# A helical minibinder for a ubiquitin-like domain

The target is a ubiquitin-like domain-containing protein from Percomorphaceae, a large group of fishes. The binding site spans part of its β-sheet and the neighbouring loops.

Target sequence: MGKIYQVVVHGLRGEKMIIDLCNTEEQMQKMTVLQLKEKIAQRLPESAGEESLRLIFTDKMLDEDSKLLSEYGIQNLSVIHMVIKVPGGLQMSPQPSAL

Starting binder, 94 residues: SKEKELYDILKKEEEDPELFKYMLPIMEKKIREGRRKGKSRETLREDFEDIALVKVNEYLEEQGEESEEEREKEMERLLKIFLRMFDIMDEILQ

Predicted complex (target, then binder):
Amino acid sequence: MGKIYQVVVHGLRGEKMIIDLCNTEEQMQKMTVLQLKEKIAQRLPESAGEESLRLIFTDKMLDEDSKLLSEYGIQNLSVIHMVIKVPGGLQMSPQPSAL
Amino acid sequence: SKEKELYDILKKEEEDPELFKYMLPIMEKKIREGRRKGKSRETLREDFEDIALVKVNEYLEEQGEESEEEREKEMERLLKIFLRMFDIMDEILQ
């Protein structure tokens, strides 16, 4: 019975959601940016596709999908900022899905 | 000169000195790092815009509650200034 590893995702209009990542340290050490993006996208309305999702941790853009979260220094309960961008400009996410 | 223009912006924004002190090194870091990675100027500008948006939003949240209209207006103003500063910094660092 393992610990639940999580991050807290903040949107620009005060949206907050807790994302469960995994339940072992081994899995946490192997988790990639792409996997995090996929988990977050599952919580978003269908109108906000994964390709429009931009994630920021501290002053770092999570722009290399194959890099590990640990390479950015992301740990359990780290705060990740989310920006939704569509073609033609920025768009604030209206609200994450209540899943 | 571009250095003078940057100085004039910083002087005019004296009311928010901590935000500008925080953002300047981030701006320089992102330009230098992006150039090393071969990113286009437009890509670097978009990446910086996202970071600035997050940081300005956090800053305004810390300043206390204003009307939603005034907060959005200030957000737009500060973001325009930071993007202009980015453009100036990018030219200085050529």

The target's strands contribute R54, I56, H81 and V83 to the site, and its loops add L12, T58, D59, K60, M61, D63, E64, K85 and Q91. All structures and outcomes here come from computation, and none has been measured. Each step mutates the best design so far and is compared with it. Mutated residues always belong to the binder.

## Helix 3 across the sheet

Step 1 combines K30->M, D50->N and E58->Q. In helix 2, K30 hydrogen-bonds to the backbone of target D59. In helix 3, D50 forms salt bridges with target R54 and K85, and E58 hydrogen-bonds to target H81. The predicted outcome is a gain of affinity, and all three are carried forward. M30 has no stable contact, N50 rests on target R54 and M61 without the bridges, and Q58 keeps the hydrogen bond. Binder I51 now reaches target M61, and binder K55 the backbone of target T58, which may offset the losses.

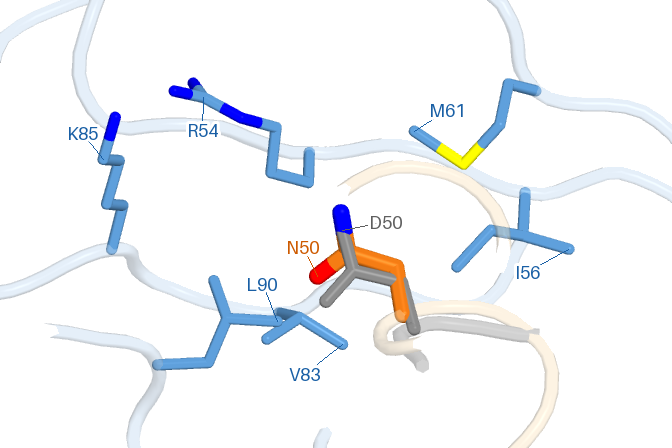
D50->N near target R54, M61 and K85, with the old side chain gray, the new one orange and target residues blue. Each close-up shows one of several predicted models, with close polar atoms joined by dashes; the text goes by what most predictions agree on, which may be fewer bonds.

Step 2 makes Y22->R, N50->D and Q58->L. Y22 has no lasting contact, N50 lies against target R54 and M61, and Q58 bonds to target H81. With these in place, the best design so far is predicted to be outperformed, so the variant replaces it. The pose shifts, D50 regains both salt bridges, L58 leans on H81, and R22 stays unengaged. Binder D47 also pairs with target R54, and binder K55 with target D59. Better charge pairing is a plausible cause.

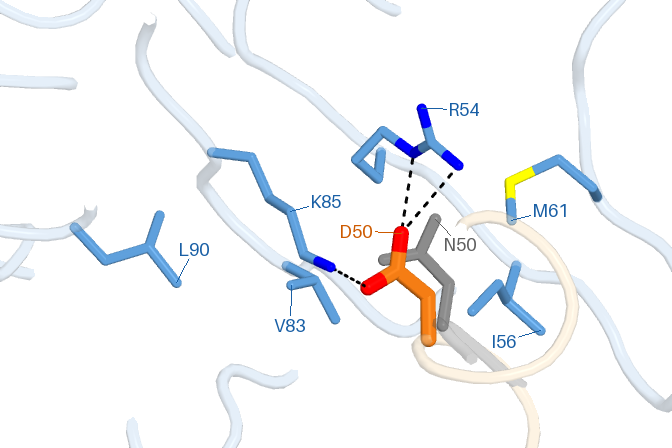
N50->D beside target R54, M61 and K85.

Step 3 tries K39->L, D50->K and L58->A, replacing a loop residue paired with target D63, the partner of target R54 and K85, and the leucine on target H81. After these mutations, the binder likely binds far more loosely, and they are dropped. No reliable pose emerges. A lysine facing two positive side chains probably repels them, though the other two replacements may contribute.

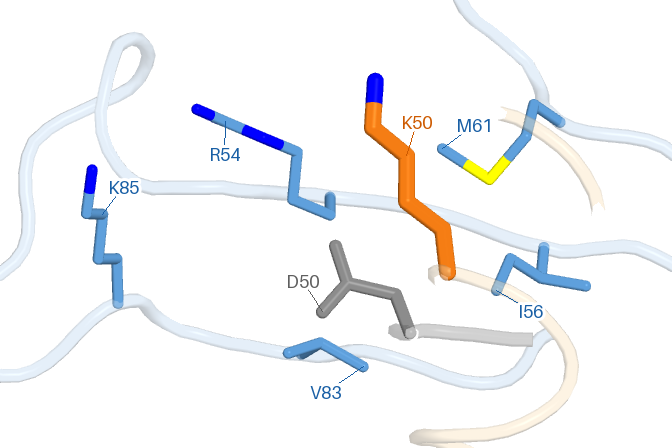
D50->K with target R54, M61 and K85.

Step 4 pairs D47->I with D50->E. Both aspartates bridge to target R54 and touch target M61. In terms of predicted binding, this is a large setback, and it is discarded. The complex cannot be modelled with confidence. Isoleucine removes a charge, and glutamate may be too long for the space at position 50.

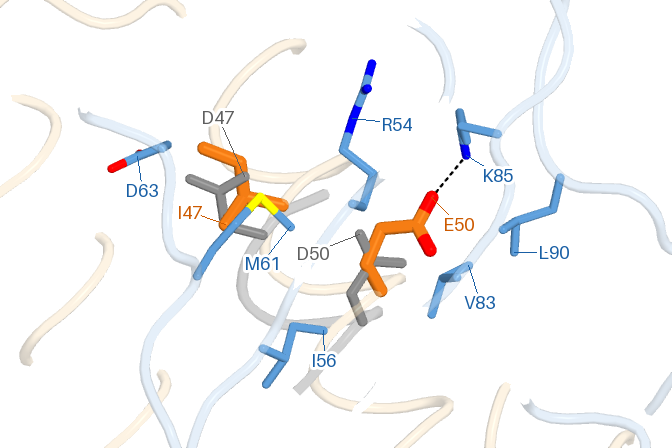
D47->I and D50->E near target R54, M61, D63 and K85.

Step 5 makes D8->N, T43->E and L58->E. Only L58 has a steady partner, target H81. The prediction is essentially no change in affinity, and the best design so far stays. N8 and E43 make no stable contacts, while E58 both touches and hydrogen-bonds to H81. That bond may balance the loss of binder K55's salt bridge to target D59.

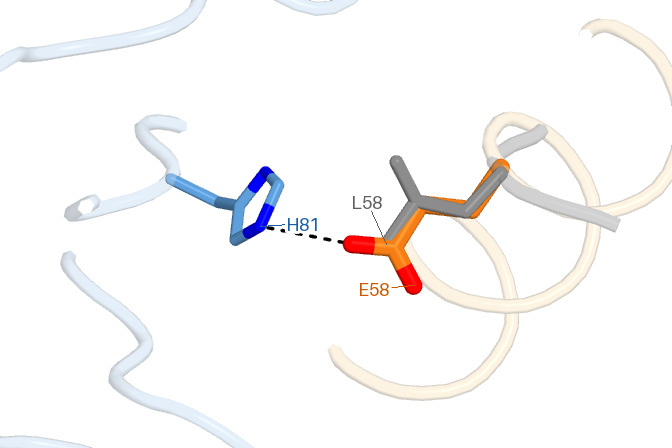
L58->E next to target H81.

## Around target R54 and the flanking loops

Step 6 combines M30->H and D47->Y. M30 has no steady partner. D47 bridges to target R54 and touches M61, but sits near the target's negative D63. The variant is expected to outperform the best design so far, and both mutations are kept. H30 remains unengaged, whereas Y47 lies across all three target residues, and binder E46 takes over the bridge to R54. The ring probably adds contact area while relieving repulsion, although its effect is not isolated.

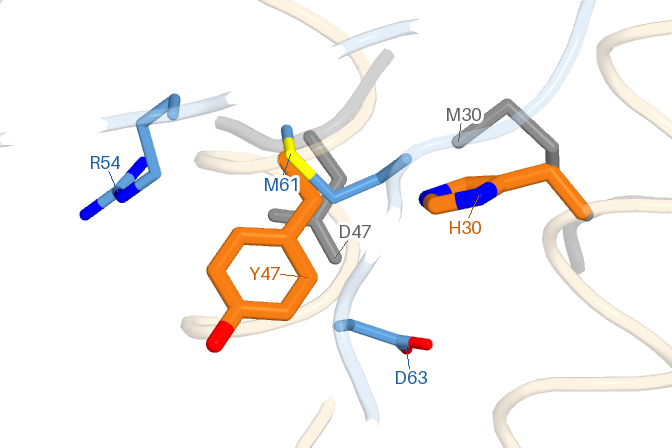
M30->H and D47->Y, with target R54, M61 and D63.

Step 7 tries E46->D, E49->L and I51->V. E46 pairs with and rests against target R54, E49 has no stable contact, and I51 touches target I56. The resulting binder likely binds much more loosely and is set aside. D46 keeps only the salt bridge, L49 finds no partner, and V51 touches target D59 instead of I56. Bridges from binder K37 to target D63 and binder K55 to target D59 also vanish. The shorter side chains at 46 and 51 may seat the helix less well.

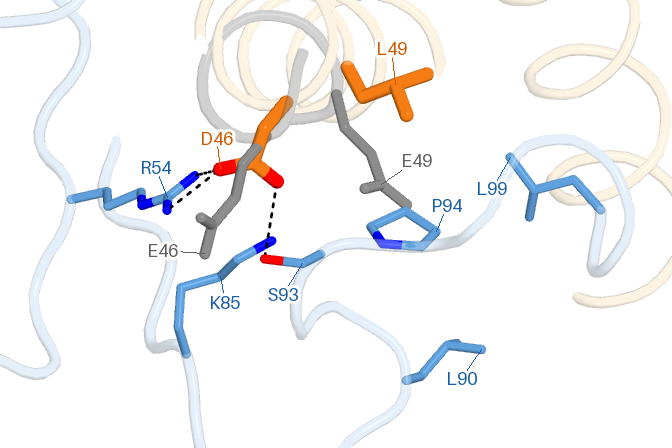
E46->D and E49->L near target R54, K85 and L90.

Step 8 makes E33->K, E61->H and E68->A. E33 grazes target K60, E61 has no steady contact, and E68, in helix 4, pairs with target R13. For predicted binding, this is a large move backward, and none is kept. K33 lands near target K67, while H61 and A68 hold no contacts. New repulsion and a lost salt bridge could both be responsible.

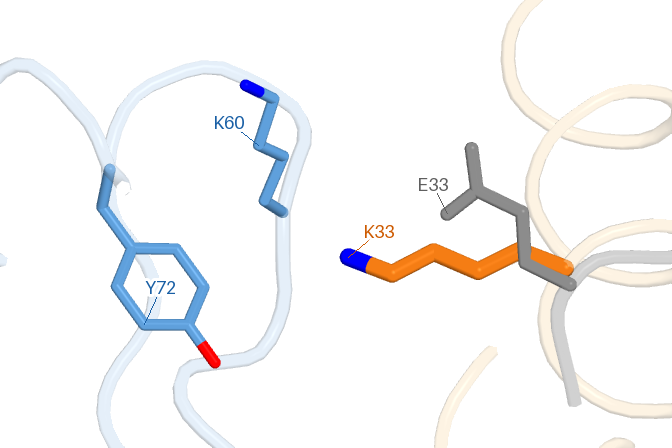
E33->K near target K60 and Y72.

Step 9 pairs E46->Y with V54->N. E46 bridges to target R54, and binder V54 sits against target I56 and H81. The predicted outcome is a large loss of affinity, so both are dropped. There is no dependable pose to inspect. Tyrosine cannot form the salt bridge, and asparagine is likely too polar for the greasy spot beside I56.

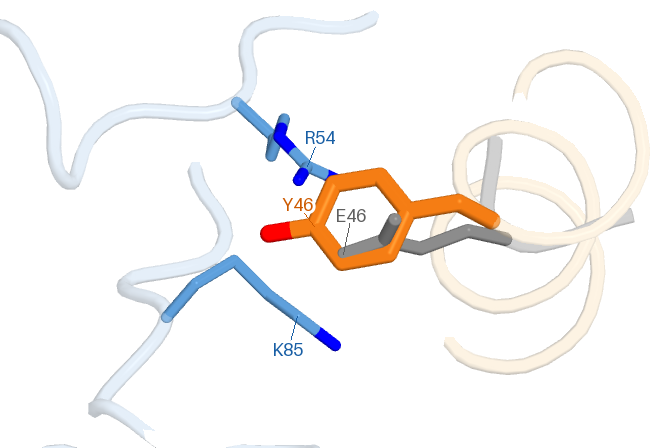
E46->Y, laid onto the earlier design's pose, with target R54 and K85.

Step 10 combines E15->K, K29->D and L53->E. E15 has no lasting contact, K29 lies near the similarly charged target K60, and L53 rests on target L12. Once these go ahead, the best design so far is predicted to be surpassed, and all three are carried forward. K15 and D29 have no stable partners, and E53 still touches L12. Removing the lysine near K60 may relieve repulsion, but the contacts otherwise explain little.

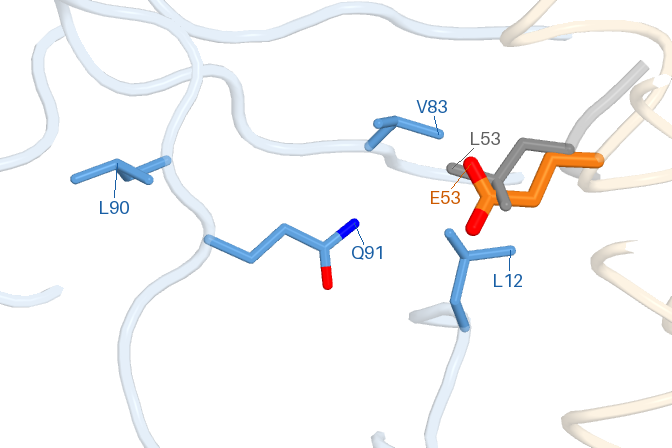
L53->E with target L12, V83, L90 and Q91.

Step 11 tries E46->Q, V54->T and K55->R. E46 pairs with target R54, V54 touches target I56 and H81, and K55 holds target D59 and the backbone of T58. After these mutations, the binder likely binds far less tightly, and they are discarded. Q46 makes only a hydrogen bond to R54, T54 loses I56, and R55 loses D59. These similar-looking replacements each give up an interaction, and the costs probably add up.

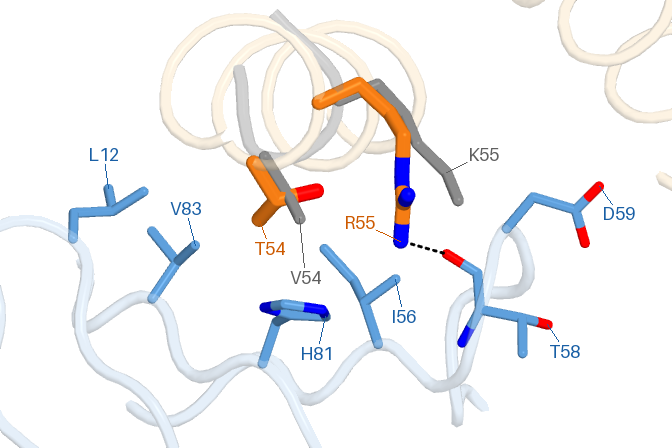
V54->T and K55->R near target I56, T58, D59 and H81.

## Beside target M61 and H81

Step 12 makes E33->D, Y47->E and L58->N. E33 now bridges to target K60, Y47 covers target R54, M61 and D63, and L58 leans on target H81. In terms of predicted binding, the variant falls behind and is dropped. D33 and E47 both sit near the negative D63, E47 packs only against M61, and N58 scarcely reaches H81. Repulsion and thinner packing are the likely causes.

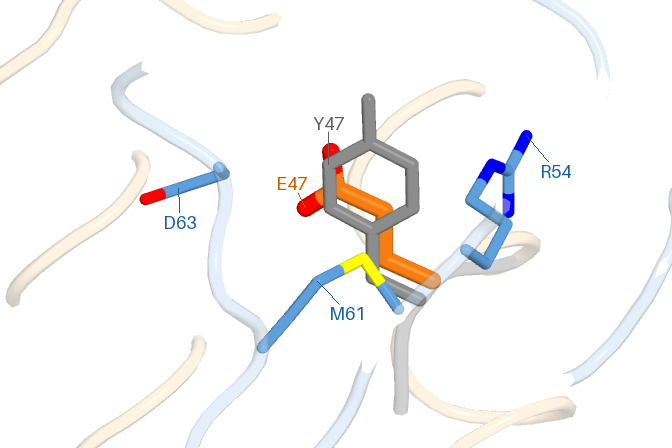
Y47->E beside target R54, M61 and D63.

Step 13 combines Y47->D, L58->V and K73->R. Y47 spans target R54, M61 and D63, L58 touches target H81, and K73 has no steady contact. The predicted outcome is about the same affinity, and the best design so far remains. V58 only brushes H81, and R73 stays unengaged. D47 bridges to R54 in place of binder E46, which suggests that either acid can supply this pairing.

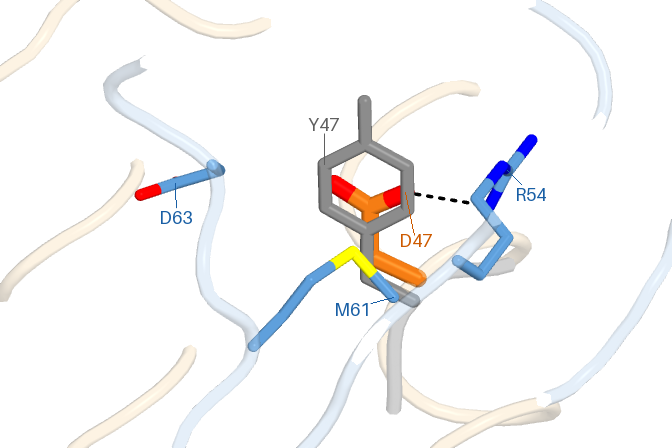
Y47->D with target R54, M61 and D63.

Step 14 tries I26->N, Y47->R and L58->F. I26 rests on target D59, Y47 on target R54, M61 and D63, and L58 on target H81. If these go ahead, the best design so far is expected to be much the better binder, so it stays. The variant has no trustworthy pose. R47 may repel R54, N26 gives up a hydrophobic side chain, and F58 may be too bulky.

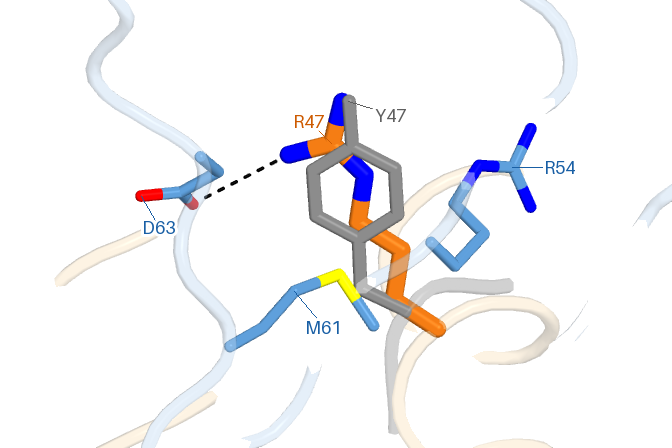
Y47->R near target R54, M61 and D63.

Step 15 pairs K37->Y with V54->T. K37 bridges to target D63 and E64, and V54 touches target I56 and H81. The mutated binder likely binds much more weakly and is set aside. Its placement on the target is uncertain. Tyrosine cannot pair by charge with the acidic loop, and threonine, though shaped like valine, probably brings an unwelcome hydroxyl toward I56.

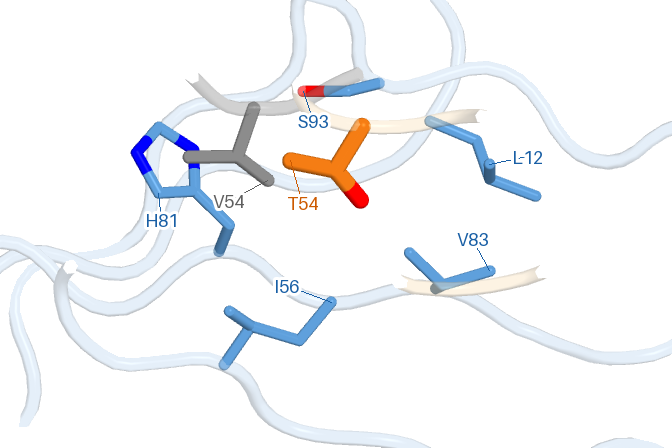
V54->T with target L12, I56, H81 and V83.

Step 16 makes Y47->D and L58->E, replacing the ring over target R54, M61 and D63 and the leucine on target H81. For predicted binding, this is a move backward, and neither is kept. D47 again displaces binder E46 as R54's partner, and E58 hydrogen-bonds to H81, but binder V54 loses target I56. Each mutation appeared earlier in a roughly neutral variant, so their effects seem to depend on context.

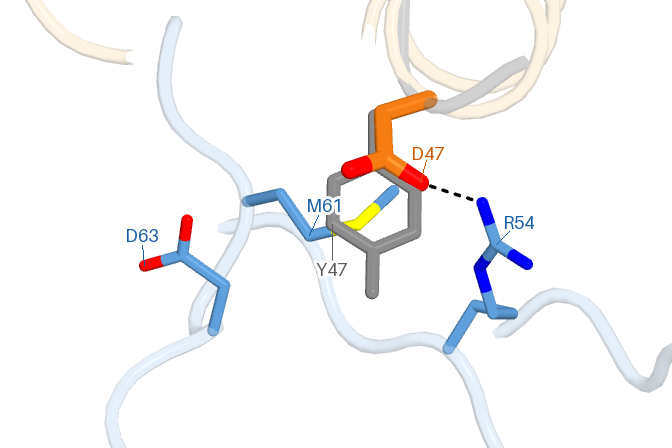
Y47->D among target R54, M61 and D63.

## The acidic loop and the middle of the sheet

Step 17 combines K37->F, K39->N and V54->L. K37 pairs with target D63 and E64, K39 grazes D63, and V54 sits against target I56 and H81. The prediction is a large loss of affinity, and all three are dropped. No convincing pose is found. Position 37 again loses its charge, and leucine, although hydrophobic, may not fit valine's space.

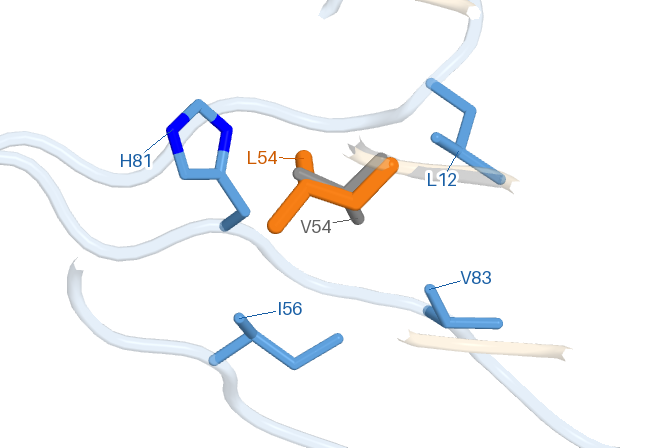
V54->L, laid onto the earlier design's pose, near target I56, H81 and V83.

Step 18 tries E33->F, Y47->H and D50->Q. E33 pairs with target K60, Y47 covers target R54, M61 and D63, and D50 bridges to target R54 and K85. Against this variant, the best design so far is predicted to bind far better, and it is retained. F33 has no stable contact, H47 touches only M61, and Q50 rests on R54 and M61 without salt bridges. Binder E46 picks up K85, apparently too little to compensate.

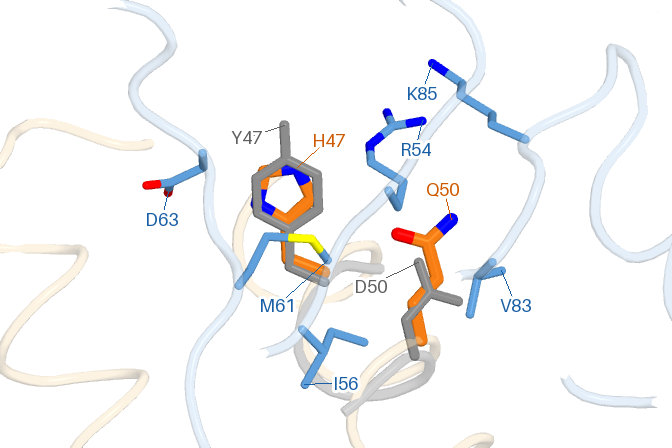
Y47->H and D50->Q with target R54, M61, D63 and K85.

Step 19 pairs E46->Y with I51->L. E46 bridges to target R54, and I51 nestles against target I56 and M61. After these mutations, the binder likely binds far more loosely, and both are discarded. Y46 finds no steady partner, L51 keeps I56 but trades M61 for target D59, and binder D50 also loses M61. The missing bridge and altered packing probably share the blame.

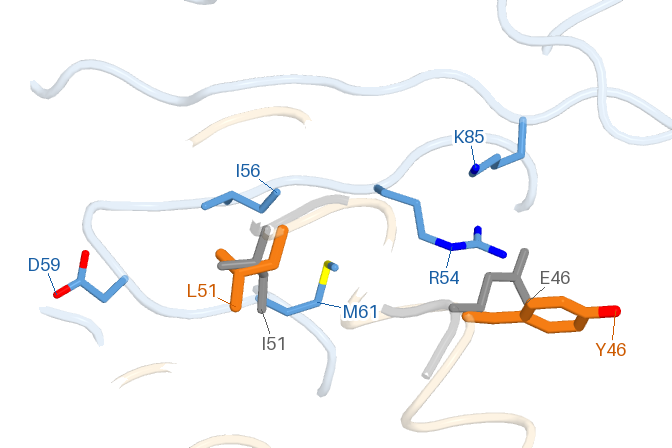
E46->Y and I51->L near target R54, I56, D59 and M61.

## The resulting interface

The best design overall comes from step 10 and carries E15->K, Y22->R, K29->D, K30->H, D47->Y, L53->E and E58->L relative to the start. It is predicted to bind far better than the starting design, with a confidently modelled interface.

Final sequence: SKEKELYDILKKEEKDPELFKRMLPIMEDHIREGRRKGKSRETLREYFEDIAEVKVNLYLEEQGEESEEEREKEMERLLKIFLRMFDIMDEILQ

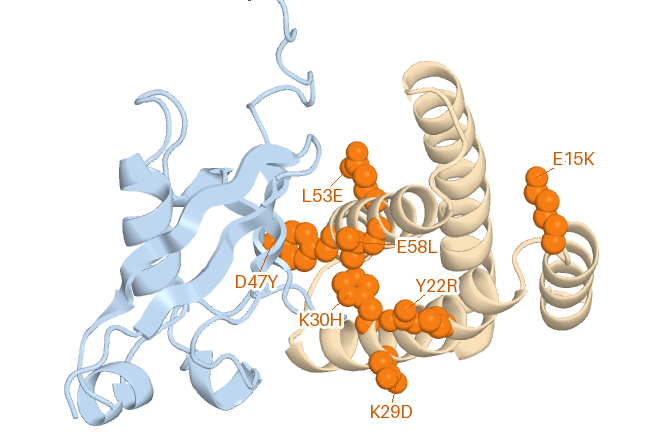
The final complex, with the target pale blue, the binder pale orange and side chains that differ from the start as orange spheres.

Because mutations always came in groups, the preference at any one position is an inference. The predictions favor a hydrophobic centre on helix 3, with binder I51 on target I56 and M61 and binder V54 on target I56 and H81. Every variant that changes the size, shape or polarity of either fares much worse.

Around that centre, they favor matched charges. Binder D50 pairs with target R54 and K85, E46 with target R54, and E33 with target K60. Binder K37 meets target D63 and E64, and K55 meets target D59. Position 50 appears to need a short side chain, preferably aspartate, though asparagine is tolerated. Tyrosine suits position 47, over target R54, M61 and D63, with aspartate a workable alternative in some combinations. Position 58 is more forgiving, with leucine retained against target H81.

The predictions argue against positive residues facing target R54 and K85, longer side chains at binder position 50, aromatic replacements for binder K37 or E46, and polar groups at binder position 54.